Client: The target is a DUF3168 domain-containing protein from Burkholderiales.

Target sequence: MTLIESLQAVLQPLATGGSWYQVNTTEPAVTPYIVFARIPSPANVTLLGPSNLQNTRLQIDAYSRSVQELIALGDSIEAAMAAAGFTNVPLTQRDMYEPDTKLHRTSYEYSVWSTN

Starting antibody Fv: VH: QVQLVQSGGEVKKPGASVKVSCKASGYIFLLYAISWVRQAPGQGLEWMGWILPIAGHTNYEQKFQGRVTMTTDTSTGTAYMELRSLTSDDTAVYYCARRYSEDGEPTARLILGVWGQGTTVTVSS VL: DIQLTQSPDSLAVSLGERATINCKSSQSLLLKAFNKNALAWYQQKPGQPPKLLIYWASTRASGVPDRFSGSGSGTDFTLTISSLQAEDVAVYYCQQAYGSTATFGGGTKVDIK

Here is the predicted structure of the unmutated complex.
């Protein structure tokens, strides 16, 4: 199972609207929902350990119309990532509001490590 | 074999600090979180926090926030736990423990499958 | 914070009989991502570190005898020793691993009657 497949399996059941890898949608989705994407990783991660050790930088965005629901979803995301079989570290968290869609958004950044 | 070997017992006075070491072997040290757990005489287990060596990322139980520092030396595969401002309530056996792993199966970070032998810290005036 | 309450505090069971230990959590330990409960059971004998017995509430750790079994979901969990043996005299702890912190139950001492 690839890292992206593992992430999809972990994140999909957390939100009624599911999770979506790199989805660029112009339509309202069923809320709450999650969007995740890779962001560029630092080069030469193989220098930190075994030669097959890889780092992936992730952005995980949670969306909801309810701040309380979004907080609960965020707690679920953190609990799921803590229990996942792949090594990961939370890096940053940002809370935002999107007035055009009236959605609250929390953006999480993770560093994820795996071996081939 | 996966092993965690801890430093020897220590006697400290109130107000002092203690630093316990935990030497890991038999696995890729960078990838597994190390938790520290203590047990006062005749009492149950108390989780103190964890550190992930690859990033130095830590998470401490709120009771110990501000008094505990967890570090690693990745060149030797050694984890450290330092507890400051000791009182007699800190008299305990201190364990390091590693995340459980079986056949590449996912487990929660805080499921503790490999334990050090324990380090007795006695705080007496 | 998640609190765990174990019962009983101690119990005495005749050799070869069933021992049952309960653990109750102040909130659900179900991890929806895995459809599994983040609860573990540990055995601790005098002068020894704890030993992992059960994780995911019901999965036996490697090398643990099949007389040990875990059950339950959500907030209520049980460790069962189907046929108590002399080497099973110990203190047993439940532990939650739901989030970024861990909590242990108060422990249950198991003795031979």
């Amino acid at each position: 199972m690839t890292l992206i497949e593992s992430l999809q399996a972990v994140l999909q059941p957390l939100a009624t609207g599911g999770s979506w890898y790199q989805v660029n949608t112009t339509e309202p989705a069923v809320t709450p929902y999650i969007v995740f994407a890779r962001i560029p990783s630092p080069a030469n991660v193989t220098l930190l350990g075994p030669s097959n050790l890889q780092n992936t930088r992730l952005q995980i965005d949670a969306y909801s119309r309810s701040v309380q629901e979004l907080i609960a979803l965020g707690d679920s995301i953190e609990a799921a990532m803590a229990a996942a079989g792949f090594t990961n570290v939370p890096l940053t968290q940002r809370d935002m509001y999107e007035p055009d869609t009236k959605l609250h958004r929390t953006s999480y950044e993770y560093s994820v490590w795996s071996t081939n | 074999q996966v092993q965690l070997v801890q430093s020897g017992g220590e006697v400290k006075k109130p107000g002092a600090s203690v630093k316990v070491s935990c030497k890991a072997s038999g696995y890729i040290f960078l990838l597994y979180a190390i938790s520290w757990v203590r047990q006062a005489p005749g009492q149950g287990l108390e989780w103190m926090g964890w550190i992930l060596p690859i990033a130095g990322h830590t998470n401490y139980e709120q009771k110990f926030q501000g008094r505990v520092t967890m570090t690693t030396d990745t060149s030797t595969g050694t984890a450290y736990m330092e507890l400051r401002s000791l009182t007699s309530d800190d008299t305990a056996v201190y364990y390091c423990a590693r995340r459980y792993s079986e056949d590449g199966e996912p487990t929660a970070r805080l499921i503790l499958g490999v334990w050090g032998q324990g380090t007795t810290v006695t705080v007496s005036s | 914070d998640i609190q765990l309450t174990q019962s009983p505090d101690s119990l005495a069971v005749s050799l070869g009989e069933r021992a049952t230990i309960n653990c109750k959590s102040s909130q659900s330990l179900l991890l929806k991502a895995f459809n599994k409960n983040a609860l573990a059971w540990y055995q601790q004998k005098p002068g020894q570190p704890p030993k992992l017995l059960i994780y995911w509430a019901s999965t036996r750790a490697s090398g643990v005898p099949d007389r040990f079994s875990g059950s339950g979901s959500g907030t209520d969990f049980t460790l069962t020793i189907s046929s108590l043996q002399a080497e099973d005299v110990a203190v047993y702890y439940c532990q939650q691993a739901y989030g970024s912190t861990a909590t242990f139950g108060g422990g249950t001492k198991v003795d031979i009657k």

Consultant: All the structures and binding effects here are computed predictions, not measurements.

Client: Numbering each chain sequentially, with H: for heavy, L: for light and no prefix for the target, what does H:L30H + H:A108V do?

Consultant: It is expected to hurt badly. H:L30 in CDR-H1 only grazes the target's L48 and G49, and H:A108 in CDR-H3 only grazes A82 and A83, yet the edited antibody has no reliable docked position. Such light contacts don't explain the loss. A polar ring or a branched side chain may disturb its own loop, but neither edit can be singled out. The starting design remains the current lead.

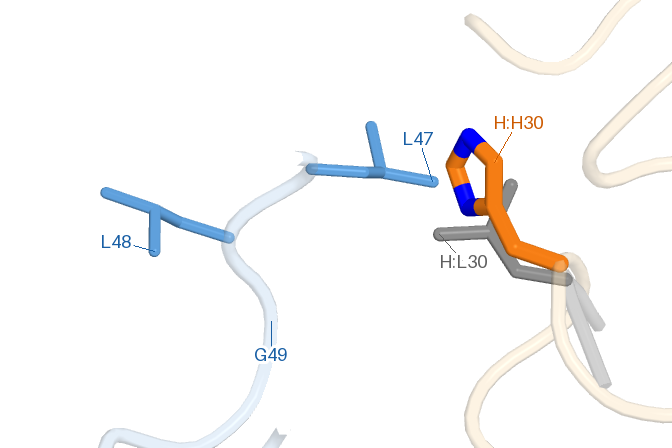
H:L30H near target L47, L48 and G49, with the old side chain gray, the new one orange and the target's residues blue. Each close-up shows one of several predicted models, with close polar atoms joined by dashes; the discussion ignores those that don't recur across predictions.

Client: What about H:I28T + L:Y98I?

Consultant: The predicted effect is about neutral. In CDR-H1, H:I28 packs against the target's P50, which the smaller threonine just brushes. In CDR-L3, L:Y98 rests on A79, while isoleucine finds no lasting contact. H:H57 also comes off V89. These contacts seem to tolerate some loosening, but nothing is gained and the current lead stays.

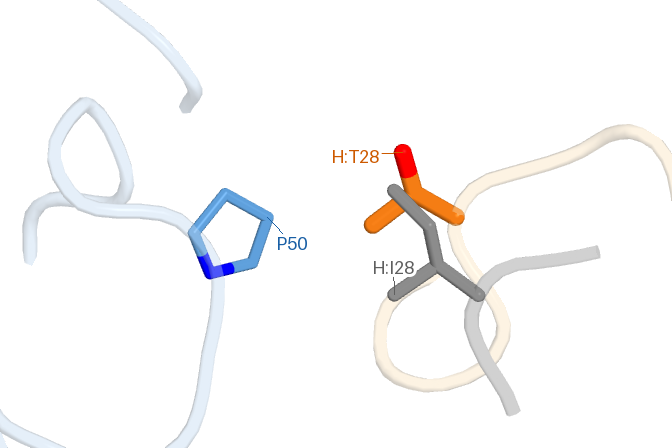
H:I28T beside target P50.

Client: And H:L31R + H:L52V?

Consultant: The predicted effect is strongly negative. H:L31 in CDR-H1 lies against the target's L53 and makes a backbone hydrogen bond to T87, while H:L52 in CDR-H2 covers T87 and V89. After the edits, the complex cannot be modelled with confidence. Arginine brings charge to a largely nonpolar patch and valine has less reach than leucine, so either could be responsible. Both leucines stay.

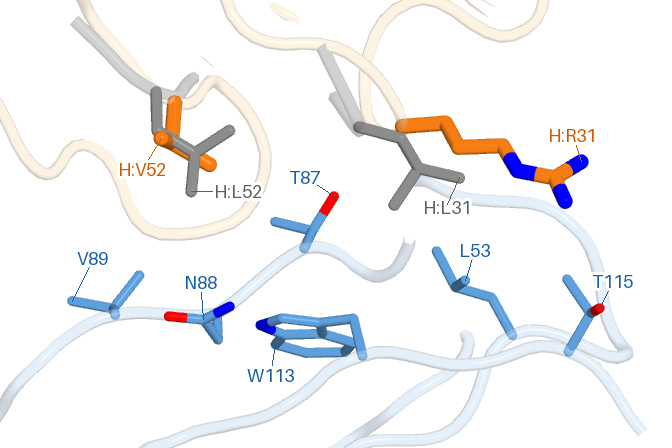
H:L31R + H:L52V among target L53, T87, V89 and W113.

Client: How does L:A33F fare?

Consultant: It is expected to hurt. L:A33 in CDR-L1 sits against V10 on a target helix, and with phenylalanine the binding arrangement becomes uncertain. I infer that a methyl group fits against this helix where a bulky ring has too little room. The alanine is kept.

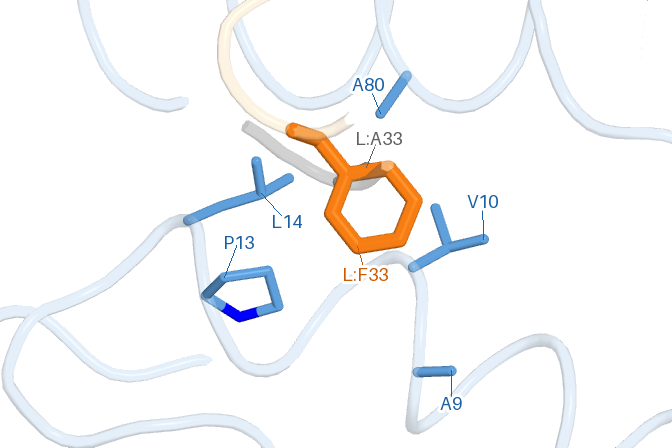
L:A33F near target V10, P13, L14 and A80.

Client: What happens with H:H57Y?

Consultant: This edit is expected to help, and the design becomes the current lead. The CDR-H2 histidine contacts V89 and P90 on a target strand, whereas tyrosine contacts only V89 in this model, so the contacts alone don't explain the gain. Its larger ring may simply be a better cover for the hydrophobic valine.

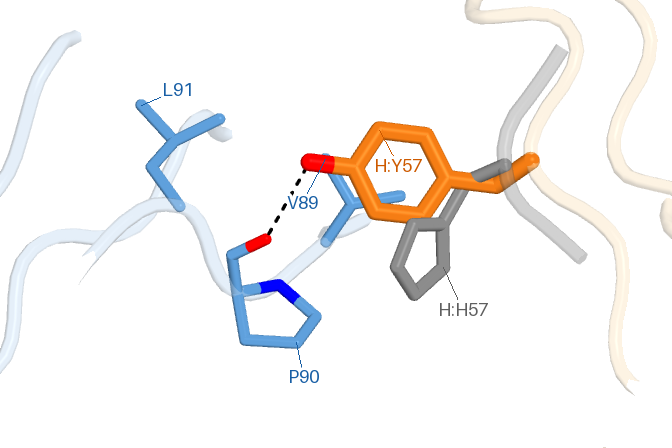
H:H57Y beside target V89, P90 and L91.

Client: With that tyrosine in place, what does H:T107V do?

Consultant: The predicted effect is positive, so this is now the current lead. H:T107 in CDR-H3 makes a backbone-to-backbone hydrogen bond with the target's A83. Valine, similar in shape but lacking the hydroxyl, only skims A83, and the neighboring H:A108 settles against that residue instead. A small shift of the loop may account for the benefit more than any contact of the valine itself.

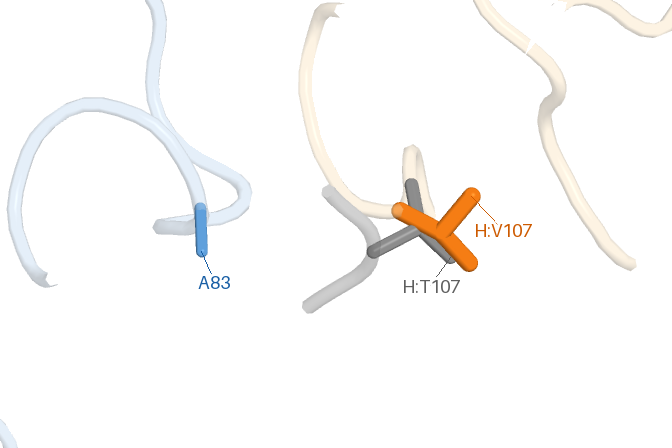
H:T107V next to target A83.

Client: What about H:Y32N + H:A55E + H:A108G + H:R109H?

Consultant: Together they are expected to help, and all four enter the current lead. In CDR-H2, H:A55 packs against the target's V89 and W113. Glutamate keeps that packing and adds hydrogen bonds to S111 and W113. In CDR-H3, H:G108 trades the alanine's packing on A83 for a backbone hydrogen bond to it. H:R109 packs on A82 and hydrogen-bonds to A82 and N88, while histidine only skirts that area. Position H:32 in CDR-H1 has no stable target contact either way.

Elsewhere, H:L31 reaches W113, and H:R99 swaps its bond to the A84 backbone for bonds to T87 and the G85 backbone. This design alone cannot tell us which edit deserves the credit.

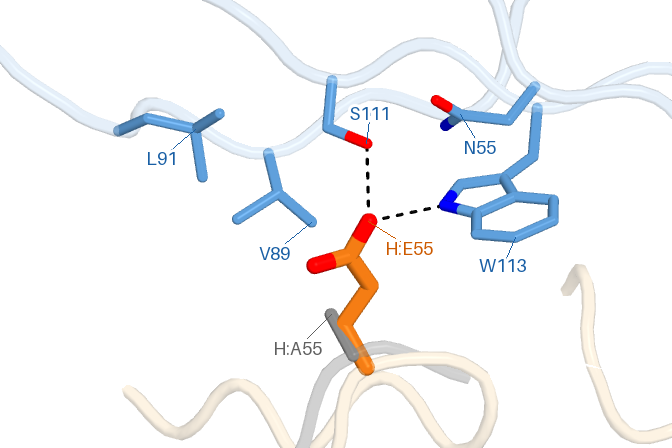
H:A55E among target V89, S111 and W113.

Client: What does the reversal H:E55A do on its own?

Consultant: It is expected to hurt. Alanine still touches the target's V89 and W113 but cannot hydrogen-bond to S111 and W113. H:I28 also leaves P50, and new bonds from H:H109 to the N88 backbone and from L:S100 to E78 don't compensate. This isolates the glutamate as a contributor, probably because its carbon chain lies on the nonpolar surface while its carboxylate accepts bonds from the serine hydroxyl and indole NH. The current lead keeps it.

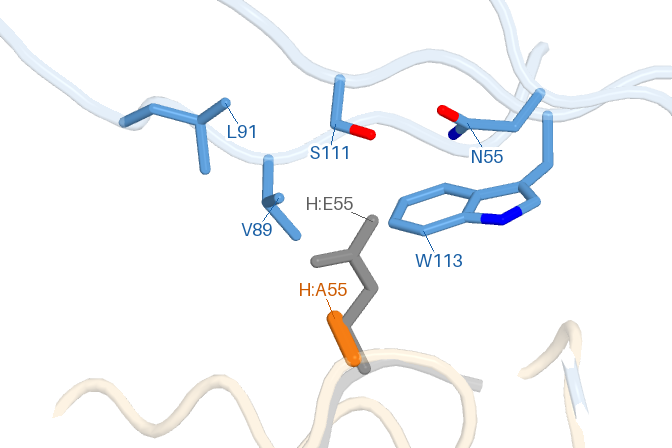
H:E55A among target V89, S111 and W113.

Client: And L:A33L + L:A38F?

Consultant: This pair of CDR-L1 edits has a large negative predicted effect. Leucine extends the contacts of L:A33 from the target's V10 and A80 to P13 and L14 as well. Phenylalanine reaches A83, where L:A38 has no regular contact. However, L:F34 loses A80 and A84, and H:R99 loses its bond to G85. The added bulk may push existing contacts apart, though the blame cannot be divided between the edits. Both are dropped.

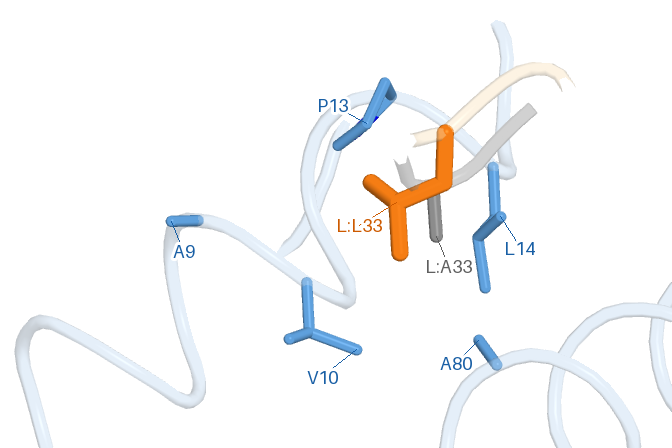
L:A33L near target V10, P13, L14 and A80.

Client: How about H:I54L + H:E55V + H:Y57H + L:A33L?

Consultant: That combination is expected to hurt severely, and it leaves no trustworthy model of the complex. In the current lead, H:I54 fits against the target's L53 and W113, H:E55 bonds to S111 and W113, H:Y57 now covers both V89 and P90, and L:A33 meets V10 and A80. Valine cannot make the glutamate's bonds, histidine undoes an earlier gain, and the leucines change the shape of their packing surfaces. Any of these could contribute, and none is retained.

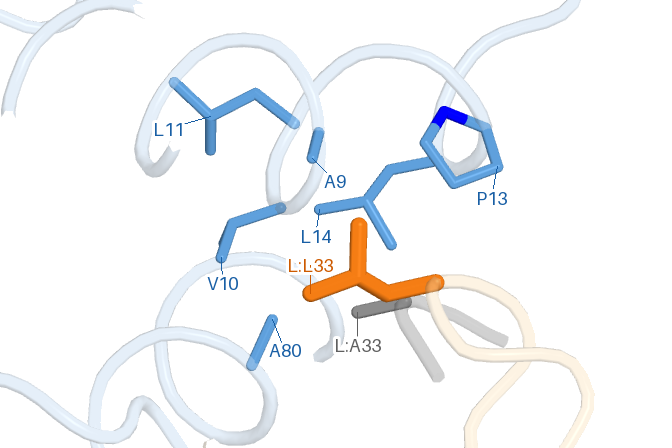
L:A33L beside target V10, L11, L14 and A80.

Client: What comes of H:V107T + L:L31Q?

Consultant: The predicted effect is positive, giving a new current lead. L:L31 in CDR-L1 packs on the target's A79. Glutamine instead hydrogen-bonds to the A79 backbone and packs on A80, which L:F34 gives up. At H:107, valine and threonine alike just brush A83, A84 and G85. The glutamine is the likelier source, since its amide can satisfy an exposed helix carbonyl and valine is favored over threonine in the earlier single edit. It isn't isolated, though, and both edits carry forward.

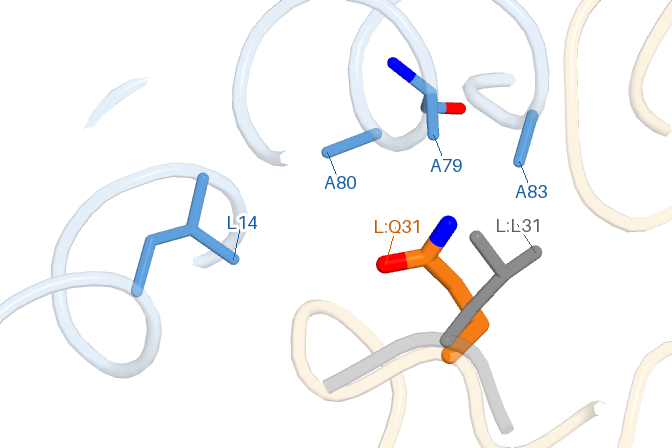
L:L31Q near target A79, A80 and A83.

Client: What does H:I111V do?

Consultant: It is expected to hurt. Neither side chain at this CDR-H3 position makes sustained contact with the target, but H:R99 loses its hydrogen bond to T87. The isoleucine's extra carbon may help brace the loop that positions the arginine. The current lead is unchanged.

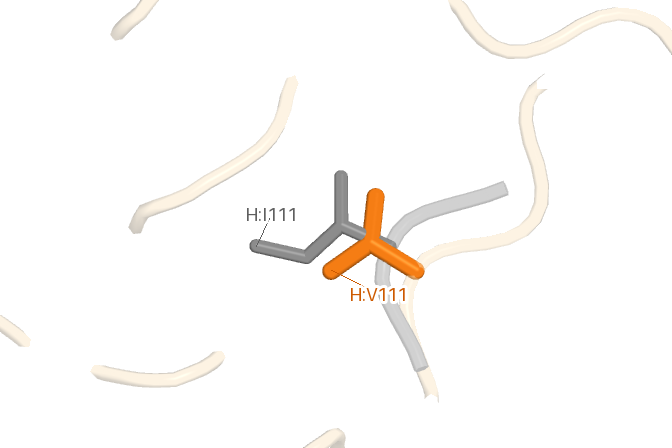
H:I111V, with no target residue close enough to be drawn.

Client: And H:L31H + H:I54L?

Consultant: The predicted effect is sharply negative. H:L31 packs on the target's L53 and T87 and bonds to T87 through its backbone, while H:I54 packs on L53 and W113. The edited design has no dependable binding position. Both residues converge on L53, so a polar ring at one and altered branching at the other could spoil a shared hydrophobic cluster. Their separate effects are unknown, and neither edit is adopted.

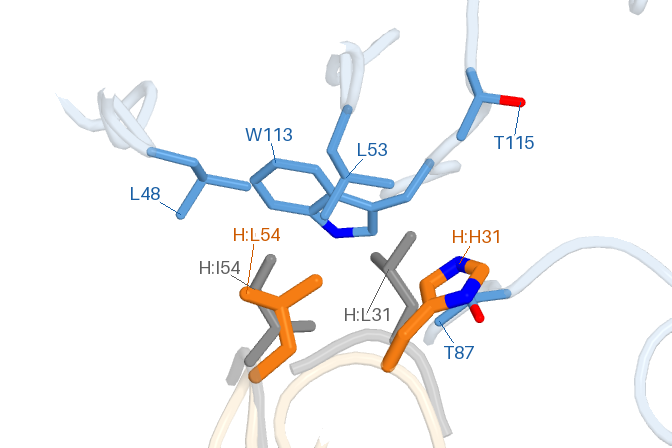
H:L31H + H:I54L among target L53, T87 and W113.

Client: What about H:I54V + H:T107V + H:G108P + L:Q31L?

Consultant: These are expected to hurt a great deal. The shorter H:V54 keeps the target's W113 but loses L53. H:P108 packs on A83 but lacks a backbone NH, and the glycine's bond to A83 passes to H:V107. L:L31 returns to packing on A79, without the glutamine's bond or its A80 contact.

H:P106 gains A84 and H:H109 bonds to A82, but H:R99 loses both G85 and T87, and L:F34 loses A84. CDR-H3 seems to rearrange at the arginine's expense, although no one edit can be blamed. The current lead stands.

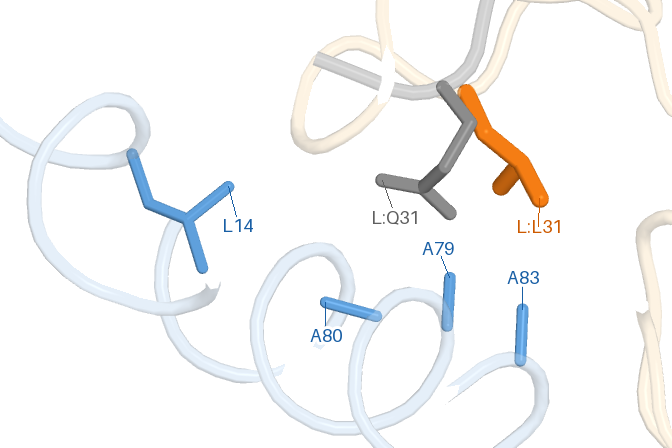
L:Q31L near target A79, A80 and A83.

Client: Which design is best overall?

Consultant: The one carrying H:Y32N + H:A55E + H:H57Y + H:A108G + H:R109H + L:L31Q, with H:107 back at its original threonine. Its predicted binding is far better than the start's, and its interface is modelled with confidence.

Final sequence: VH: QVQLVQSGGEVKKPGASVKVSCKASGYIFLLNAISWVRQAPGQGLEWMGWILPIEGYTNYEQKFQGRVTMTTDTSTGTAYMELRSLTSDDTAVYYCARRYSEDGEPTGHLILGVWGQGTTVTVSS VL: DIQLTQSPDSLAVSLGERATINCKSSQSLLQKAFNKNALAWYQQKPGQPPKLLIYWASTRASGVPDRFSGSGSGTDFTLTISSLQAEDVAVYYCQQAYGSTATFGGGTKVDIK

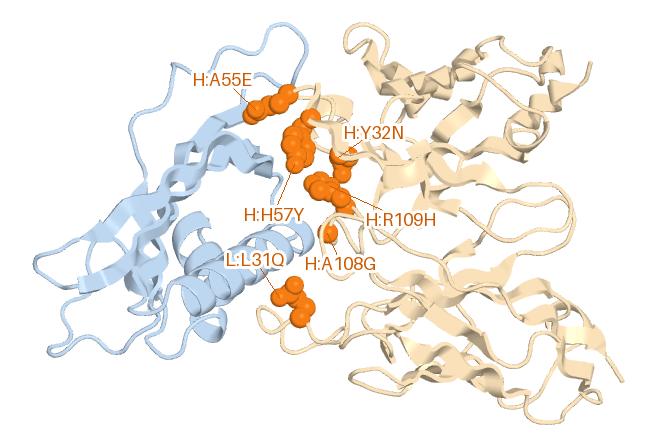
The whole final complex, with the target pale blue, the binder pale orange and the side chains that differ from the start as orange spheres.

Client: So what does this target want from a binder?

Consultant: On the target's strands, the predictions favor hydrophobic cover: H:L31, H:L52 and H:I54 over L53, T87 and W113, and tyrosine at H:57 over V89 and P90. Beside them, glutamate at H:55 supplies hydrogen bonds to S111 and W113. Single edits support the tyrosine and glutamate, while evidence for the aliphatic residues comes from combinations.

Along the target's A79 to T87 stretch, they favor polar partners: H:R99 for G85 and T87, the H:G108 backbone for A83, and probably glutamine at L:31 for A79. L:F34 covers V10, A83 and A84, next to a small residue at L:33.

They argue against extra bulk at L:33 and against trimming H:I111, which appears to matter without touching the target. Charged or polar residues at H:31 and reshaping H:54 also look risky, though those edits are never seen alone.